# Designing an antibody Fv against the advillin HP domain

The target is the HP domain of rat advillin: ESGPKYYPVEVLLKSQDQELPEDVDPTKKENYLSERDFVSVFGITRGQFVSLPGWKQLQLKKEAGLF

The starting Fv, numbered sequentially along each chain: VH: QVQLVQSGAEVKKPGASVKVSCKASGYTFTSYLMNWMRQAPGQGLEWMGWINPLVGIPKYADKFQGRVTFTLDTSISTAYMELSRLRSDDTAVYYCARIKRGLFASIFYWGQGTLVTVSS VL: DVVMTQSPLSLPVTLGQPASISCRSSQSLYYYKDINLLHWYLQKPGQSPQLLIYKASNRASGVPDRFSGSGSGTDFTLKISRVEAEDVGVYYCMQSLELPLTFGQGTKLEIK

In silico complex, binder last:
Amino acid sequence: ESGPKYYPVEVLLKSQDQELPEDVDPTKKENYLSERDFVSVFGITRGQFVSLPGWKQLQLKKEAGLF
Amino acid sequence: QVQLVQSGAEVKKPGASVKVSCKASGYTFTSYLMNWMRQAPGQGLEWMGWINPLVGIPKYADKFQGRVTFTLDTSISTAYMELSRLRSDDTAVYYCARIKRGLFASIFYWGQGTLVTVSS
Amino acid sequence: DVVMTQSPLSLPVTLGQPASISCRSSQSLYYYKDINLLHWYLQKPGQSPQLLIYKASNRASGVPDRFSGSGSGTDFTLKISRVEAEDVGVYYCMQSLELPLTFGQGTKLEIK
Repeated sequence: ESGPKYYPVEVLLKSQDQELPEDVDPTKKENYLSERDFVSVFGITRGQFVSLPGWKQLQLKKEAGLF
Repeated sequence: QVQLVQSGAEVKKPGASVKVSCKASGYTFTSYLMNWMRQAPGQGLEWMGWINPLVGIPKYADKFQGRVTFTLDTSISTAYMELSRLRSDDTAVYYCARIKRGLFASIFYWGQGTLVTVSS
Repeated sequence: DVVMTQSPLSLPVTLGQPASISCRSSQSLYYYKDINLLHWYLQKPGQSPQLLIYKASNRASGVPDRFSGSGSGTDFTLKISRVEAEDVGVYYCMQSLELPLTFGQGTKLEIK
């Protein structure tokens, strides 16, 4: 049983989508962060993030370089 | 031109609370986490936690959970740290420090510090 | 919590001579490839801390090249090739791999 696949933040920060691992959806890079990395990147937990309005989620992703 | 200007020194008795302000200028307040640190006299630095100003959600270091509260007034780009039930070993210089989000957030811009003295 | 241990805690140095400060962490600070999340700060007398070295070996903007950082995993070193009067202060290592962020105890550098 595989759990969620996580990648290091540096892998996900690449500006060119063709350099991303093939199994990464470039529109949802935040899904590939471990909870530890997620909190460090966004300053909040995944549970807190997903309860935000979509425009705040997008703003957080843009400011983190994940969009 | 990033500036973080903190409120002035405080003298408190044990059991009281203190609220330190940190007014930010020169950058977009909601784009960076606001950290709070402290440094007891002759001692090292201690991280107290941060608040994400875009969403107003804090994270506290376990040591301070239950005694510290971080708040914001985004209309004046100001962060606040309140520490309750003060003890003499809370005597320290308290710093706010802005940090960019992410694991590589090693670059802080620091306020000038606020000395809080707790004496009986 | 990740414990950061510095040595020495007091470092008197003759002006113009080299200085070296060690920092050890209770767990590896290795993150990915050649990235270690260990950083060095200098707190000059009466001032707030300022960043010197980030990610073990990268000098921050405006930091003179006489400062260099090295190390990986759990052992890290800050070196000053020729100490100047302006280098006086307390040096801290800090890790950003795990929360809470933790600092070493500090190394007080002074001119003897």

Every structure and binding outcome here is a computer prediction, not a laboratory measurement.

## Mutant 1

Problem: Heavy-chain Ile57 rests against target Ile44 and Gln48, and heavy-chain Arg101 forms a salt bridge with target Glu63. Is I57A with R101P a gain or a loss for predicted binding?

Solution: Seemingly a large loss. No reliable binding arrangement emerges, so contacts cannot explain it. Trimming a hydrophobic side chain while putting proline into CDR-H3 may be too much at once. The starting design remains the baseline.

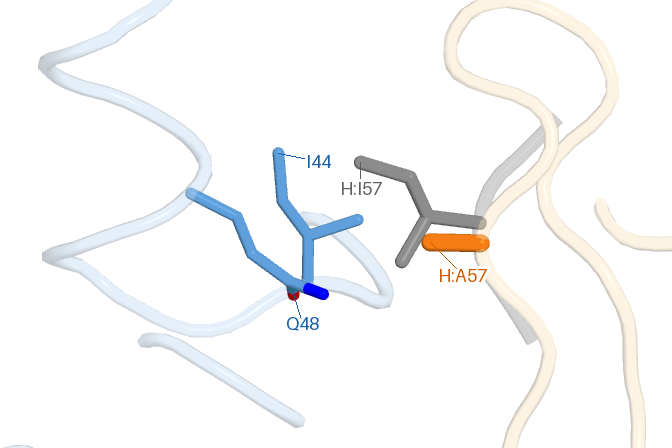
Heavy-chain I57A with target Ile44 and Gln48, showing the old side chain in gray, the new in orange and target residues in blue. Dashes in these pictures mark polar contacts in a single prediction; the discussion ignores those that don't recur across predictions.

## Mutant 2

Problem: Heavy-chain Thr30, in CDR-H1, grazes target Glu63. Would T30Y help or hurt the modelled interaction?

Solution: Neither, really. Tyrosine finds no lasting contact, and nearby gains and losses appear to cancel. The position is probably too peripheral to use a ring. The baseline stays.

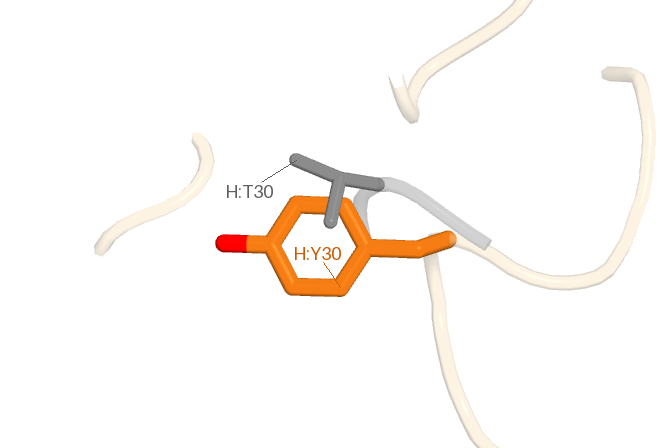
Heavy-chain T30Y, with no target residue near enough to draw.

## Mutant 3

Problem: Heavy-chain Arg101 lies against target Glu63 and pairs with its charge. Should I expect R101V to leave predicted binding intact, or alter it?

Solution: Alter it, for the better. Valine only brushes target Val41, Glu63 and Ala64. Light-chain Leu97 gains packing on target Arg36, while heavy-chain Leu103 leaves target Val9. The salt bridge appears dispensable, though the contacts do not clearly explain the gain. R101V joins the baseline.

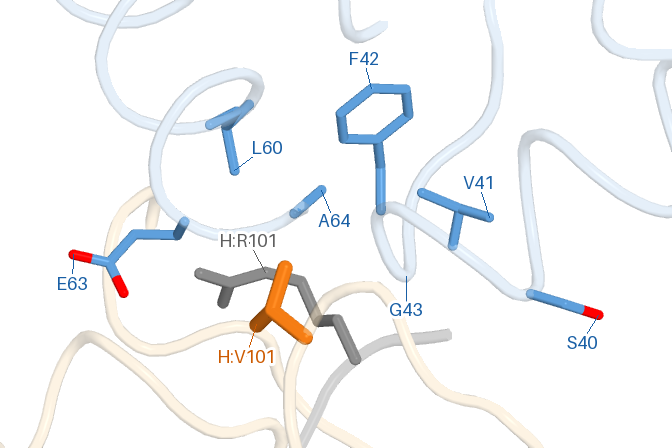
Heavy-chain R101V with target Val41, Phe42, Glu63 and Ala64.

## Mutant 4

Problem: Heavy-chain Trp50 covers target Val39 and Gly43, hydrogen bonding to the latter's backbone. Heavy-chain Gly102 bonds backbone to backbone with target Val41. With W50L and G102Q, would the modelled complex be more or less stable?

Solution: Less stable. Leucine keeps only the packing on target Gly43, and glutamine hydrogen bonds to target Ser40. Heavy-chain Val55 and Ile57 also lose packing, suggesting a looser CDR-H2, but neither change can be blamed alone. Both are dropped.

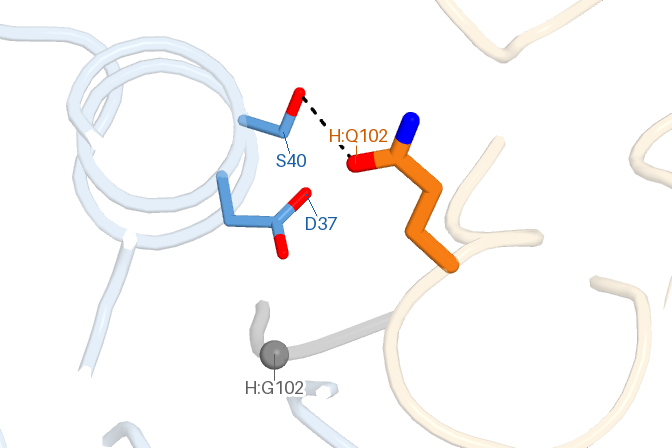
Heavy-chain G102Q with target Asp37 and Ser40, the old binder overlaid on the new pose.

## Mutant 5

Problem: Heavy-chain Phe104 rests on target Val9 and Ser40. Light-chain Tyr31 contacts target Pro8 and hydrogen bonds to target Asp37 and the Val9 backbone. Suppose heavy-chain F104M and light-chain Y31F are introduced. What happens to predicted binding?

Solution: It probably weakens sharply, and no dependable complex emerges. Phenylalanine lacks tyrosine's hydrogen-bonding hydroxyl, a plausible cause, although the methionine may contribute. The baseline stays.

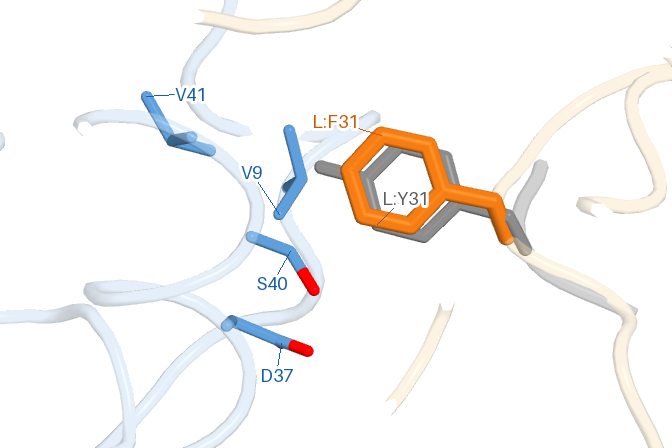
Light-chain Y31F with target Val9, Asp37, Ser40 and Val41, the old binder overlaid on the new pose.

## Mutant 6

Problem: Heavy-chain Val101 skims target Val41, Glu63 and Ala64, and heavy-chain Phe104 meets target Val9 and Ser40. In your view, is V101R with F104R a predicted gain or loss?

Solution: Seemingly neither; a wash. Heavy-chain Arg101 lies against target Phe42 and Leu60 and forms a salt bridge with Glu63, while heavy-chain Arg104 forms one with target Glu10. The cost of drawing charges out of water may offset their pairing. Neither change is kept.

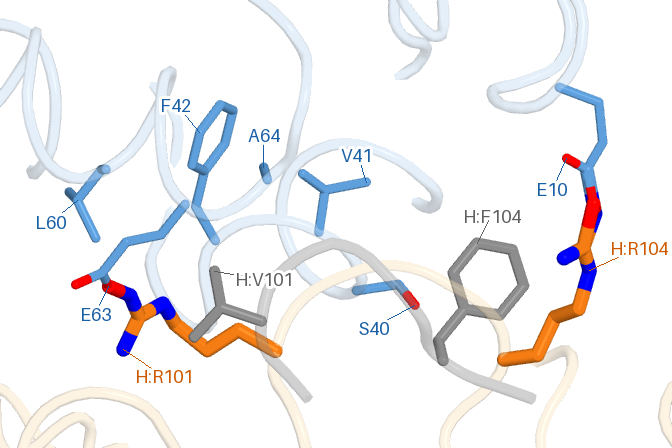
Heavy-chain V101R and F104R with target Glu10, Phe42, Leu60 and Glu63.

## Mutant 7

Problem: Again, heavy-chain Val101 lightly touches the target while heavy-chain Phe104 sits on target Val9 and Ser40. Would V101P with F104H help or hurt the predicted interaction?

Solution: Neither, really. Proline settles against target Val41, and histidine hydrogen bonds to target Glu10. New bonds from the CDR-H3 backbone to target Ser40 may balance packing lost elsewhere. Proline can thus be tolerated here, despite Mutant 1. The baseline stays.

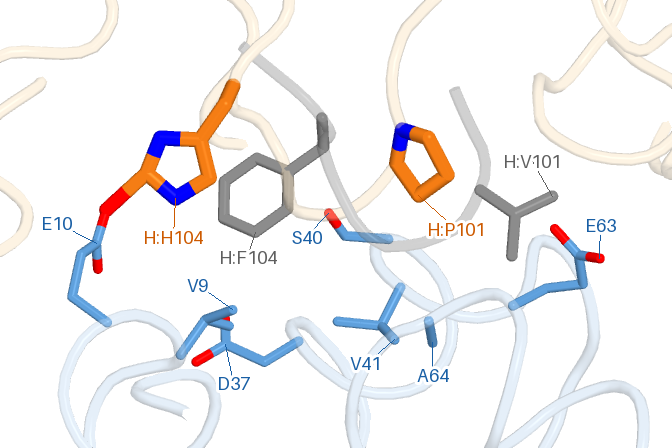
Heavy-chain V101P and F104H with target Val9, Glu10, Ser40 and Val41.

## Mutant 8

Problem: Heavy-chain Asn52 hydrogen bonds to the backbone of target Phe42, and heavy-chain Ile57 leans on target Ile44 and Gln48. Should I expect N52Q with I57A to leave modelled binding intact, or alter it?

Solution: Leave it intact. Alanine hardly reaches the old partners, but glutamine preserves the backbone bond and adds packing on target Ile44. The longer amide may make up for the shortened neighbor. Neither change is kept.

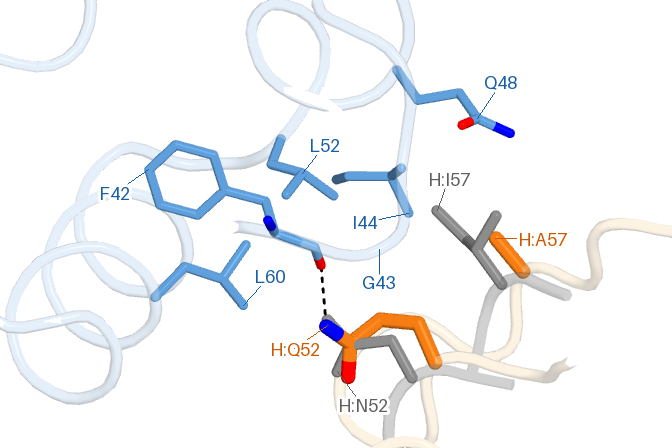
Heavy-chain N52Q and I57A with target Phe42, Ile44 and Gln48.

## Mutant 9

Problem: The ring of heavy-chain Phe104 lies on target Val9 and Ser40. With F104Y alone, would the predicted complex be more or less stable?

Solution: Less stable. Tyrosine trades that packing for a hydrogen bond to target Glu10. Arginine and histidine make similar trades without net harm in Mutants 6 and 7, so this is an incomplete explanation. Light-chain Glu98 also loses its salt bridge to target Arg36, which may contribute. The baseline keeps phenylalanine.

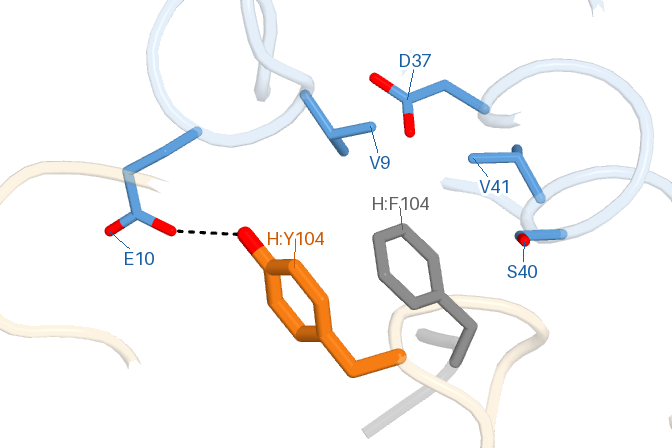
Heavy-chain F104Y with target Val9, Glu10 and Ser40.

## Mutant 10

Problem: Heavy-chain Trp50 contacts target Val39 and Gly43, and heavy-chain Phe104 contacts target Val9 and Ser40. Suppose W50M and F104H go in. What happens to computed binding?

Solution: Probably very little. Methionine retains tryptophan's packing without its hydrogen bond, while histidine touches target Val9 and hydrogen bonds to Asp37. A long, flexible nonpolar side chain can apparently stand in for tryptophan in this pairing. The baseline stays.

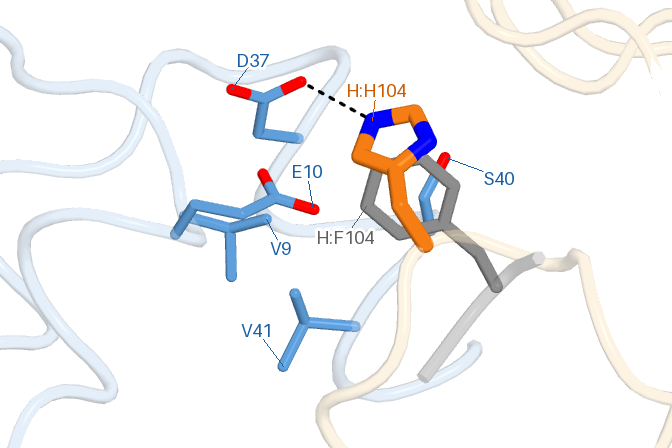
Heavy-chain F104H with target Val9, Asp37 and Ser40.

## Mutant 11

Problem: Heavy-chain Trp50 spans target Val39 and Gly43, and heavy-chain Lys100 forms a salt bridge with target Glu63. Would you call W50K with K100H a gain or a loss for predicted binding?

Solution: Seemingly a large loss. The binder cannot be placed with confidence. Lysine brings charge to a nonpolar contact, and mostly neutral histidine is a poor salt-bridge partner, so either or both could be responsible. Both are dropped.

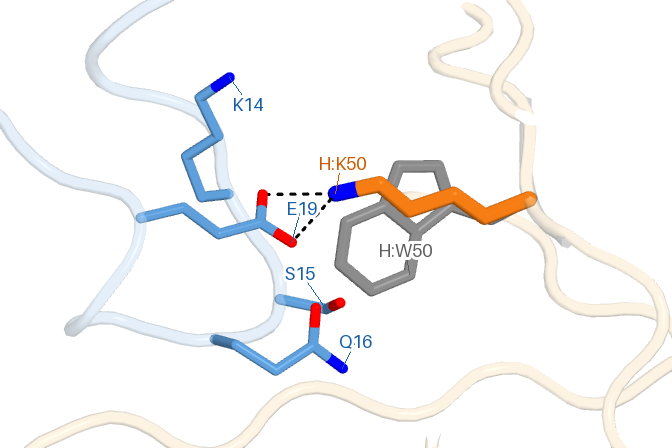
Heavy-chain W50K with target Lys14, Ser15, Gln16 and Glu19, the old binder overlaid on the new pose.

## Mutant 12

Problem: Heavy-chain Leu54 touches target Gln59 and Leu60, and its backbone hydrogen bonds to target Lys56. Heavy-chain Leu103 has no consistent partner. Would L54F with L103V help or hurt the modelled interaction?

Solution: Help, slightly. Phenylalanine gives up the hydrogen bond but spreads across target Trp55, Lys56, Gln59 and Leu60, while valine makes no lasting contact. Broader coverage of this helix plausibly explains the gain, though the changes are not separated. Both join the baseline.

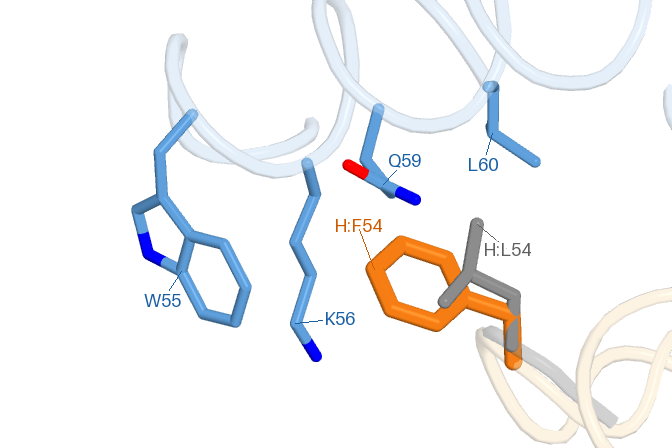
Heavy-chain L54F with target Trp55, Lys56, Gln59 and Leu60.

## Mutant 13

Problem: Heavy-chain Phe54 now covers that helix, and heavy-chain Gly102 bonds to the backbone of target Val41. Should I expect F54L with G102L to leave predicted binding intact, or alter it?

Solution: Leave it intact. Heavy-chain Leu54 regains the bond to target Lys56, and heavy-chain Leu102 reaches target Ala64. These contacts may offset losing the ring, or the ring's advantage may simply be small. The baseline stays.

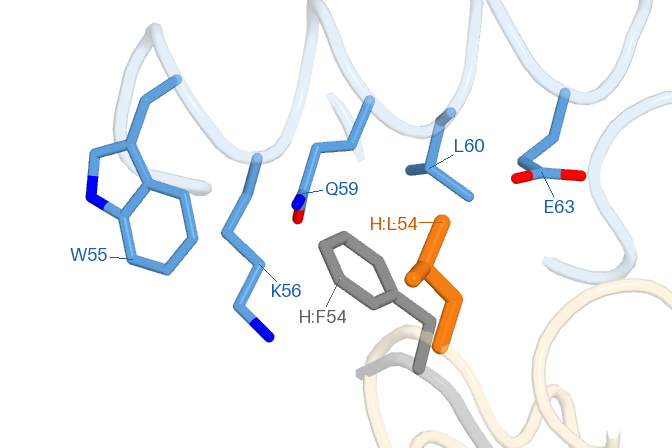
Heavy-chain F54L with target Trp55, Lys56, Gln59, Leu60 and Glu63.

## Mutant 14

Problem: Heavy-chain Pro53 makes no regular target contact, and heavy-chain Val101 grazes target Val41, Phe42, Glu63 and Ala64. With P53V and V101R, would the computed complex be more or less stable?

Solution: Slightly more stable. Neither new residue holds a contact, so the effect seems indirect, perhaps through loop shape. Heavy-chain Val103 gains packing on target Val9, and heavy-chain Phe104 shifts from target Ser40 to Glu10. Both changes join the baseline.

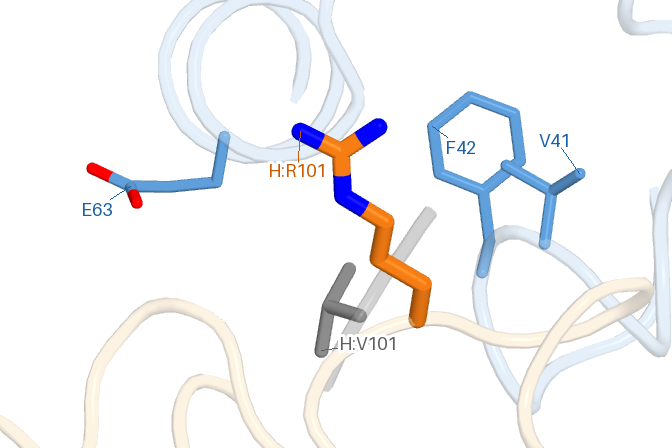
Heavy-chain V101R with target Val41, Phe42 and Glu63.

## Mutant 15

Problem: Heavy-chain Gly102 brushes target Ser40 and Val41, and heavy-chain Val103 nestles against target Val9, Asp37 and Ser40. Suppose G102L and V103L are introduced. What happens to predicted binding?

Solution: Probably very little. Heavy-chain Leu103 keeps valine's partners, and heavy-chain Leu102 packs and bonds backbone to backbone with target Ser40. Packing lost at target Val39 and Glu10 may cancel the additions. Neither change is kept.

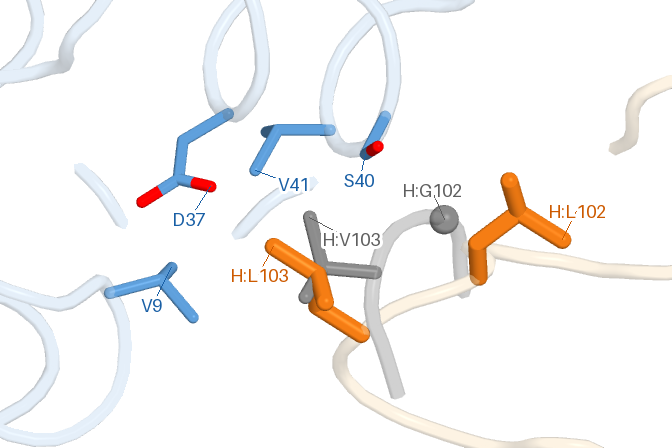
Heavy-chain G102L and V103L with target Val9, Asp37, Ser40 and Val41.

## What the target wants from a binder

The best design overall is Mutant 14: VH: QVQLVQSGAEVKKPGASVKVSCKASGYTFTSYLMNWMRQAPGQGLEWMGWINVFVGIPKYADKFQGRVTFTLDTSISTAYMELSRLRSDDTAVYYCARIKRGVFASIFYWGQGTLVTVSS VL: DVVMTQSPLSLPVTLGQPASISCRSSQSLYYYKDINLLHWYLQKPGQSPQLLIYKASNRASGVPDRFSGSGSGTDFTLKISRVEAEDVGVYYCMQSLELPLTFGQGTKLEIK

It carries heavy-chain P53V, L54F and L103V, with position 101 back to arginine, and is predicted to bind far better than the starting design.

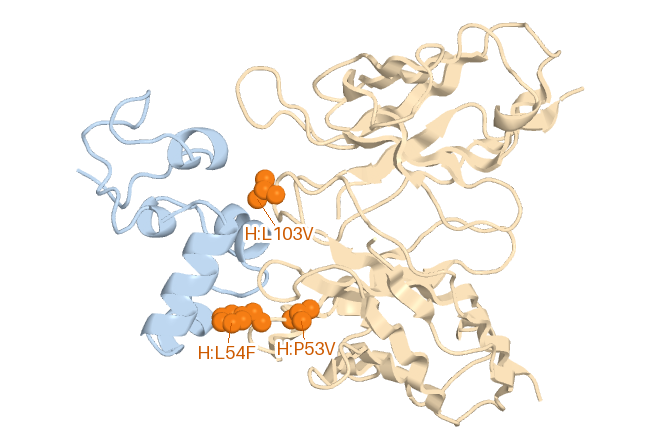
The whole final complex, with the target pale blue, the binder pale orange and side chains that differ from the start as orange spheres.

In the heavy chain's CDR-H2, the predictions favor nonpolar packing supported by bonds to the target backbone. Position 50 suits tryptophan, or possibly methionine, over target Val39 and Gly43. Position 52 suits an amide that reaches the backbone of target Phe42. Heavy-chain Phe54 covers the target helix from Trp55 to Leu60, with leucine a workable alternative, and heavy-chain Val55 and Ile57 meet target Ile44.

In CDR-H3, they favor heavy-chain Val103 or Leu103 beside Phe104, against target Val9. Heavy-chain position 101 accepts varied side chains, and added salt bridges from this loop bring no clear benefit.

On the light chain, the favored design keeps Tyr31 hydrogen bonded to target Asp37 and the Val9 backbone. Light-chain Tyr32 and Ile35 lie on target Glu10, and light-chain Leu97 and Glu98 engage target Arg36, though these positions are never varied.

The predictions argue against heavy-chain F104Y, and against the heavy-chain pairs W50L with G102Q, W50K with K100H, and I57A with R101P. They also disfavor light-chain Y31F with heavy-chain F104M. These paired warnings apply to the combinations, since I57A and proline at heavy-chain position 101 are each tolerated alongside other changes.